# A minibinder for a DUF2059 domain-containing protein

The target is a DUF2059 domain-containing protein from Bacteroidota.

Target sequence: MKKITTVFLLVLLATGLSYGQDDPQYKAALKKMFEVSGTEETYKAALKQVIGMFKQQKPNVPEAVWTDFEKEFSSTSLSSLVDMLSPVYQKYMTKDDLQKMTEFYLTPVGKKYAANTPLIMQESMQVGQQWGMKIGQQFQEKLKEKGY

Starting binder: SPKLTLEDFLDFLEDILSDKNHPNYKFFISNPGLVSSIYISVMKLALKSGELTEESYERAYKMAEEFYEIKGDEAAKKMLLSMIKDIYEKANQ

Modelled complex:
């Protein structure tokens, strides 16, 4: 009974120390996966999209100011991105999972997928918008048929 | 020429995230990692420009906290708030 209790307590302490802590081995695995998957490039593209939205609200700001902001955002190191996303990934992915994903991205098809992910995402979003507009139109037609 | 400040970014985010009917609301709420990255990048810009104030820090901290209260992600909340605080403390070295 004492040995079983001791093992259970040590497992709880080990799992607690692994969660929500600065785990350099986990972050190294995440960084490696981001390097081979094109995740940094995908995030840079998303940041440019956000800047585009911000520009629409600030039309009088000179382009040179926006260029400086884009330069600062693009200077975000891969390590900074890893630090920001590590707690998100830790909810869903083990270190071993990240290593297996890295191994996938190093295959010929994995490299092809990584290289095309930004384009696939962009085109998928356009399709989703068209589909959402179609569903919205069909819903409005149903409301009109029922007198709403 | 007009400048962009931490407050300008916080106003931009607040306009979107405080209105569930905003056209861009769903994009931001569905991408919490991106939102966290924006907070950190904007805070680092404010630090570099010498424009990071206690008032702007407290606003950024409160807004980031409220965002993750909506998402219900305590671990991500703690990480982002810790990083925001670390950037502000560097400004006061």

All structures and effects on binding described here come from computation rather than experiment.

## Candidate 1: L45E, A75E and M83R

Mutating the binder with L45E, A75E and M83R is expected to hurt binding. In the starting design, L45 on helix 3 lies against the target's F69, E72 and F73. Glutamate gives up that packing and puts a negative charge near E72, a likely source of repulsion. On helix 5, arginine only grazes the target's D83 and M84, where methionine rested, while position 75 has no steady partner before or after. The binder also shifts on the target. The starting design remains the baseline.

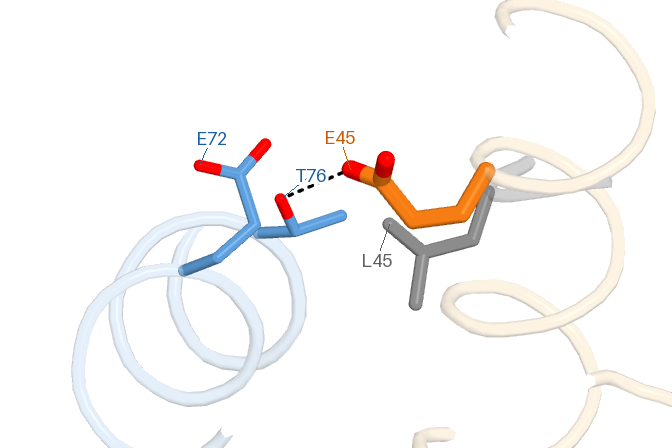
L45E near target E72 and T76, with the old binder laid onto the new pose; in the close-ups, old side chains are gray, new ones orange and target residues blue. Each close-up shows one of several predicted models, with close polar atoms joined by dashes; the discussion ignores those that don't recur across predictions.

## Candidate 2: H22F and S41A

Together, H22F and S41A are expected to help. The binder's S41, on helix 3, touches the target's F73; alanine keeps that contact and adds T76 and S77. In a loop, H22 only brushes target Q57, and phenylalanine finds no lasting partner. Nearby binder residues gain contacts with target L47, L81 and M84, although K44 loses its hydrogen bond to target S80. A small nonpolar side chain may let helix 3 settle closely, but neither mutation is tested alone. Both enter the baseline.

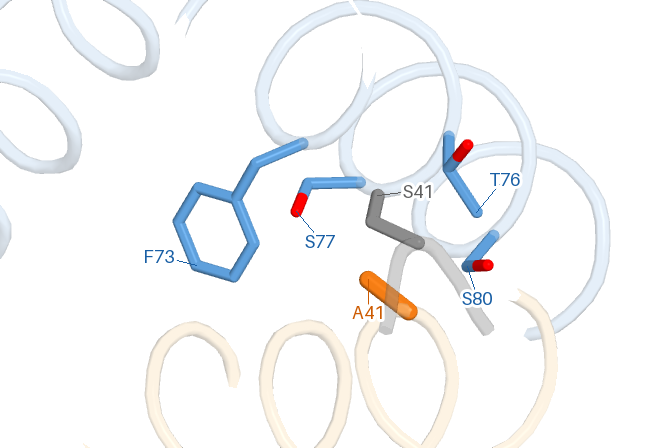
S41A beside target F73, T76, S77 and S80.

## Candidate 3: P2K, S37G and K44V

P2K, S37G and K44V are expected to hurt badly. No reliable bound arrangement emerges, so only the old contacts offer clues. The binder's P2, in the N-terminal loop, rests on target P62. On helix 3, S37 hydrogen-bonds to target Y43 and touches L81, while K44 lies along T76 and forms a salt bridge with D83. Glycine lacks the hydroxyl and valine the charge that those bonds require, and both suit a helix less well. Any of these losses could contribute. The baseline stays.

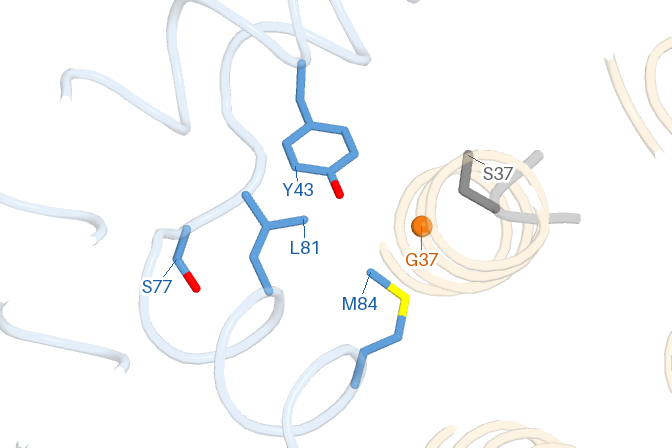
S37G with target Y43, S77, L81 and M84.

## Candidate 4: P2F, D8Y and M79Y

A large loss of affinity is expected from P2F, D8Y and M79Y. The binder's position on the target becomes uncertain. In the baseline, D8 on helix 1 touches target F54 and pairs with the positive charge of K58, which neutral tyrosine cannot do in the same way. Rings also replace the binder's P2, against target P62, and the flexible M79 on helix 5, against target M84. Lost charge and added bulk are both plausible causes, and the candidate is dropped.

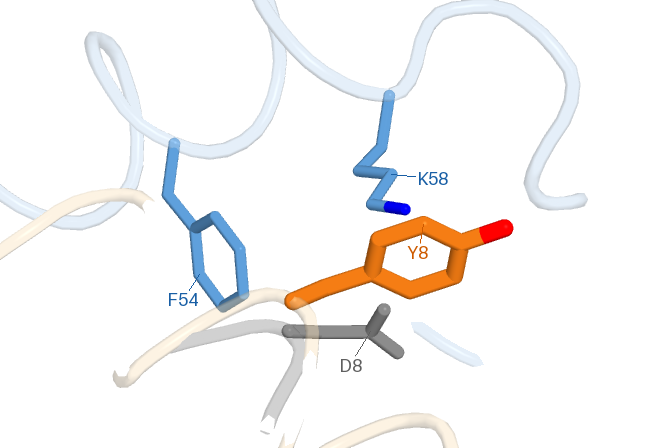
D8Y near target F54 and K58, with the variant laid onto the earlier design's pose.

## Candidate 5: E7K and L45M

E7K with L45M is expected to leave binding about the same. Position 7, on the binder's helix 1, has no steady target contact with either charge. At 45, leucine now touches target E72 and F73, and the longer methionine also reaches F69. It preserves the hydrophobic character that suits these rings, but the added contact brings no evident benefit in this pairing. Neither mutation is kept.

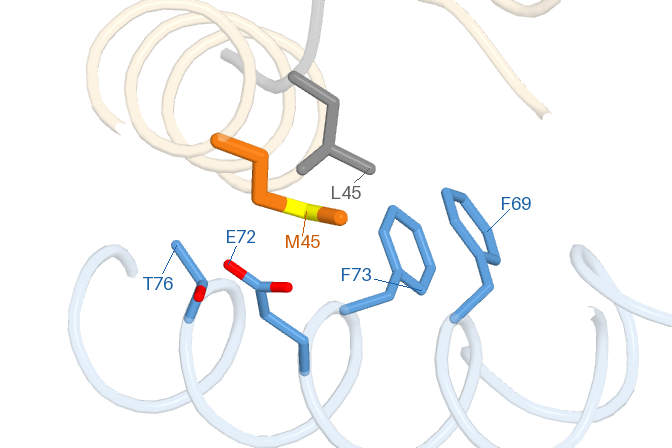
L45M among target F69, E72, F73 and T76.

## Candidate 6: N24Y, A41V and K44R

The combination of N24Y, A41V and K44R is expected to hurt severely. The binder shifts, and its residue 41 moves from target F73, T76 and S77 to F69, E72 and F73. Branched valine may be too large for the space alanine occupies. Arginine at 44 keeps the positive charge but loses the salt bridge to target D83, making only glancing contacts. On helix 2, tyrosine at 24 retains asparagine's contact with target M53 and adds a hydrogen bond to Q56, evidently too little to compensate. The baseline is unchanged.

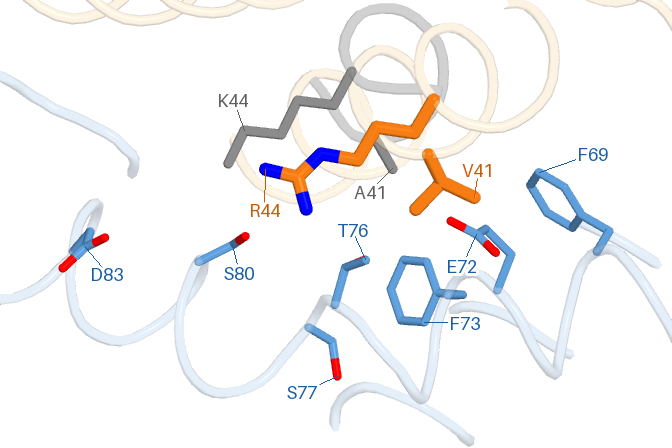
A41V and K44R with target F69, E72, F73, T76, S77, S80 and D83.

## Candidate 7: P2K, D8E and F28Y

P2K, D8E and F28Y are also expected to hurt greatly. No dependable model of the complex results. The binder's F28, on helix 2, normally sits against target V50 and M53, a nonpolar surface that may accommodate tyrosine's hydroxyl poorly. Glutamate at 8 retains the charge that pairs with target K58 but changes its reach, and lysine replaces the proline that meets target P62. The responsible mutation cannot be singled out, and none is retained.

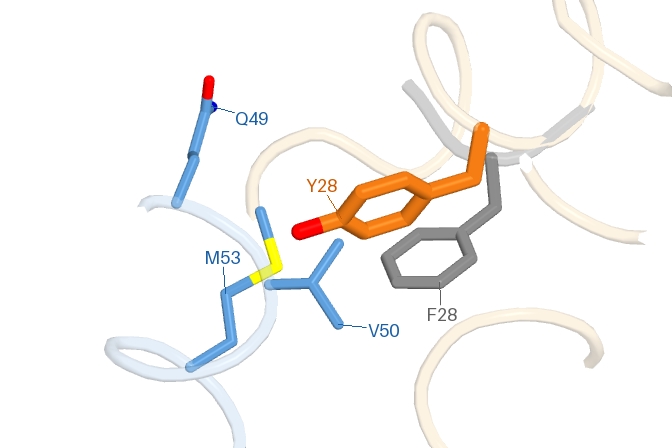
F28Y near target Q49, V50 and M53, with the variant laid onto the earlier design's pose.

## Candidate 8: F12P and K48V

With F12P and K48V, binding is expected to suffer heavily. The binder cannot be placed with confidence. Its F12, on helix 1, ordinarily covers target V50, M53, F54 and Q57. Proline removes that broad aromatic surface and, lacking a backbone NH, probably disrupts the helix. Valine at 48, on helix 3, cannot form lysine's salt bridge with target E72. The baseline holds.

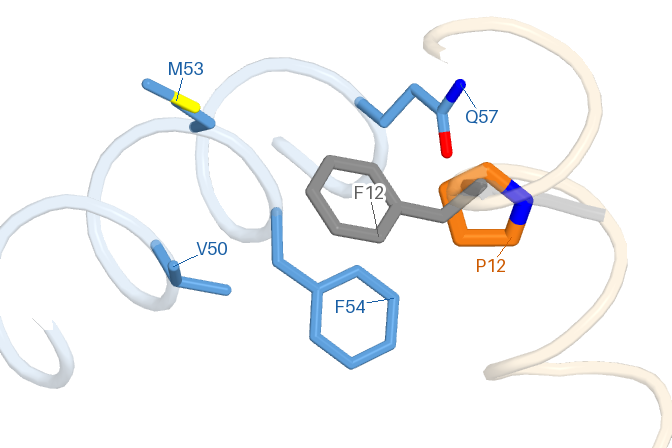
F12P facing target V50, M53, F54 and Q57, with the variant laid onto the earlier design's pose.

## Candidate 9: G33L and L45M

Pairing G33L with L45M is expected to help. The binder's G33, on helix 3, hardly reaches target M84, whereas leucine supplies a hydrophobic side chain that meets L85. Leucine also favors a helix more than glycine does. Methionine at 45 extends the old contacts with target E72 and F73 to F69 and T76. Since L45M made little difference alongside E7K, G33L is the likelier contributor, though it is not isolated. Both mutations join the baseline.

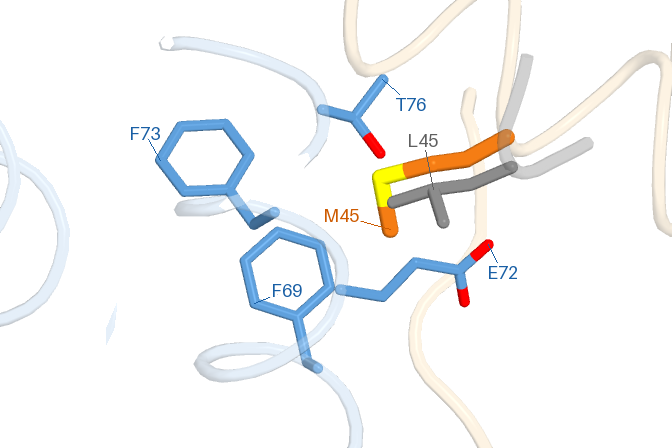
L45M alongside target F69, E72, F73 and T76.

## Candidate 10: D15K, F27M and S36I

D15K, F27M and S36I are expected to hurt. The binder's F27, on helix 2, lies across target Q49 and M53, but methionine only skims Q49, suggesting that the flat ring covers this surface better. Lysine at 15, on helix 1, makes fuller contact with target Q57 than aspartate does. Isoleucine at 36, on helix 3, meets target M84 as serine did, while neighboring S37 loses touch with target L81. These mutations are set aside.

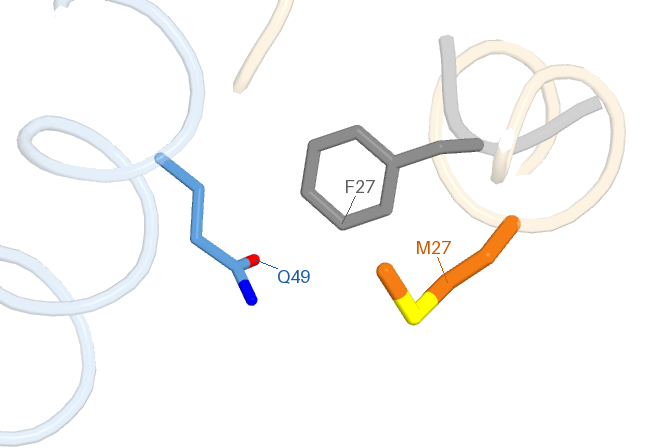
F27M beside target Q49, with the old binder laid onto the new pose.

## Candidate 11: S37T, I40L and A76M

S37T, I40L and A76M are expected to help binding. On the binder's helix 3, threonine preserves serine's hydrogen bond to target Y43 and its contact with L81, and adds S80. Leucine at 40 keeps isoleucine's contact with target S80 and also reaches M84. Methionine at 76, on helix 5, just brushes target M84, where alanine had no steady partner. The binder's K44 also regains its hydrogen bond to target S80. The gain plausibly reflects closer packing with the polar bonds intact. All three mutations are carried forward.

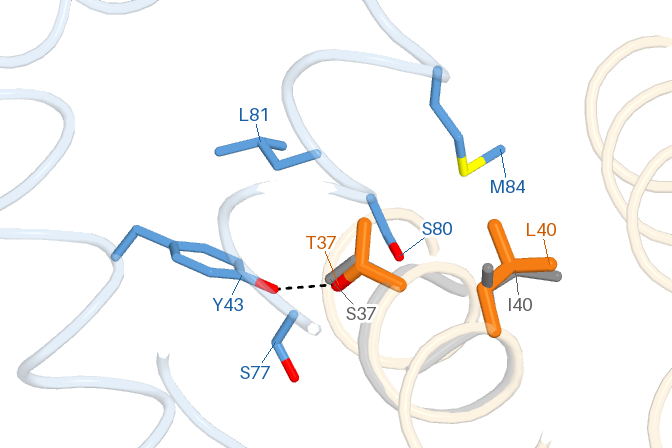
S37T and I40L with target Y43, S77, S80, L81 and M84.

## Candidate 12: M79T and D86K

Little change in binding is expected from M79T and D86K. Both lie on the binder's helix 5. The shorter threonine keeps only a faint version of methionine's contact with target M84, and position 86 has no steady partner with either charge. The packing at 79 therefore seems to contribute little. The baseline stays as it is.

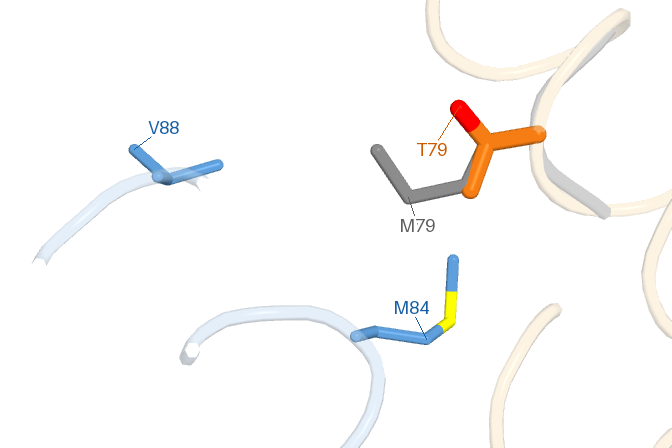
M79T near target M84 and V88.

## Candidate 13: N24M and K44F

N24M and K44F are expected to hurt sharply. The model finds no convincing way to seat the binder. Its K44 normally rests on target T76, hydrogen-bonds to S80 and forms a salt bridge with D83. Phenylalanine can make neither polar interaction, a likely cause of the loss. However, replacing the binder's N24, which touches target M53, may also matter. Both mutations are discarded.

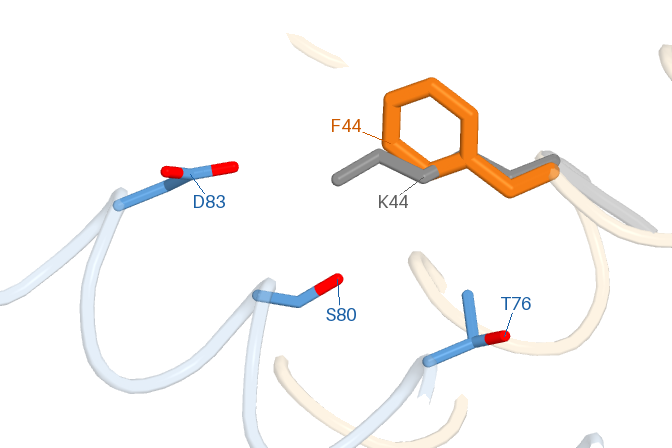
K44F near target T76, S80 and D83, with the variant laid onto the earlier design's pose.

## Candidate 14: F27Y and A41F

Introducing F27Y and A41F is expected to hurt a great deal. Tyrosine at binder position 27 keeps the contacts with target Q49 and M53 and adds a hydrogen bond to Q49. Phenylalanine at 41, like valine before it, leaves target T76 and S77 for F69 and E72 while still touching F73. The binder's V42 loses target F73, and M45 loses E72. The recurring pattern suggests that position 41 has little room. The baseline is retained.

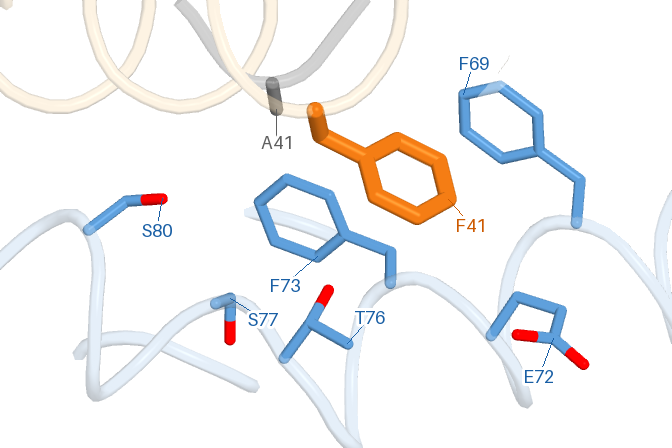
A41F among target F69, E72, F73, T76, S77 and S80.

## Candidate 15: L34F and A41S

Binding is expected to be largely unaffected by L34F and A41S. On the binder's helix 3, phenylalanine at 34 covers the same target residues as leucine: Y43, A46, L47 and V50. Serine at 41 keeps alanine's contacts with target F73, T76 and S77 and hydrogen-bonds to S77 and S80, while the binder's F27 loses target Q49 and M53. Small size thus appears more important at 41 than the absence of a hydroxyl. Neither mutation is adopted.

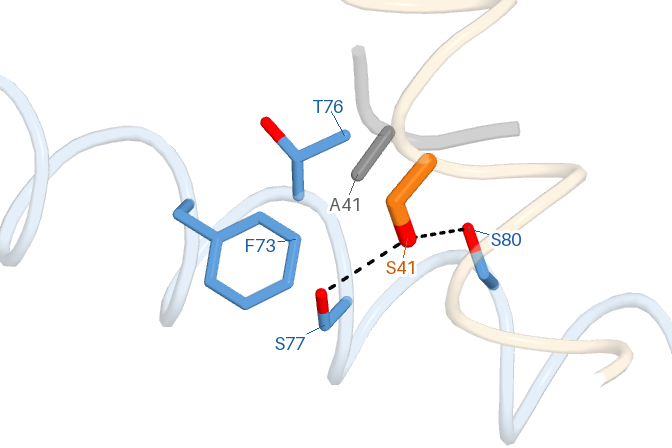
A41S beside target F73, T76, S77 and S80.

## Candidate 16: F12H and M83Y

F12H and M83Y are expected to hurt markedly. Histidine at binder position 12 still touches target F54 and Q57, and hydrogen-bonds to Q57, but loses V50 and M53. The binder's L4 and D8 also part from target F54. Tyrosine at binder position 83 keeps methionine's contacts with target D83 and M84. The smaller, more polar ring at 12 is therefore the likelier problem, and the baseline stands.

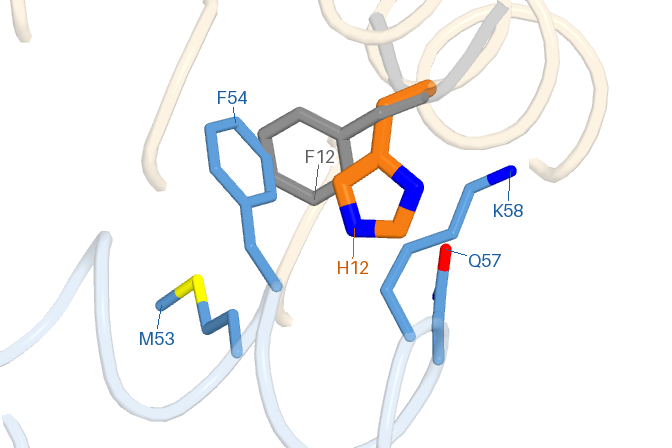
F12H with target M53, F54, Q57 and K58, with the old binder laid onto the new pose.

## The final design

Candidate 11 is the best overall, carrying H22F, G33L, S37T, I40L, S41A, L45M and A76M. It is predicted to bind far better than the starting design, and its interface is modelled with confidence.

Final binder: SPKLTLEDFLDFLEDILSDKNFPNYKFFISNPLLVSTIYLAVMKMALKSGELTEESYERAYKMAEEFYEIKGDEAMKKMLLSMIKDIYEKANQ

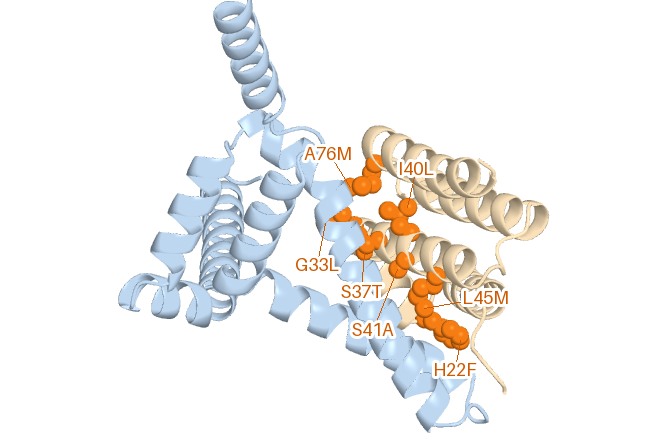
The whole final complex, with the target pale blue, the binder pale orange and side chains that differ from the start shown as orange spheres.

## What this target wants from a binder

The predictions favor broad hydrophobic coverage, with the caution that every mutation was tested alongside others. The binder's L4, F9, F12, F27 and F28 cover the target surface around V50, M53, F54 and F69. Helix 3 does well with leucine at 33 and 40 against target L81, L85 and M84, leucine or phenylalanine at 34 against Y43 through V50, and leucine or methionine at 45 beside F73. Position 41 favors a small side chain, alanine or serine.

The favored polar contacts are a hydroxyl at binder position 37 for target Y43, and salt bridges from the binder's D8, K44 and K48 to the target's K58, D83 and E72, respectively.

The predictions argue against bulk at 41, a negative charge at 45, proline or histidine at 12, and replacing the salt-bridging residues, even with ones of like charge. They give no reason to trade established packing for an extra hydrogen bond.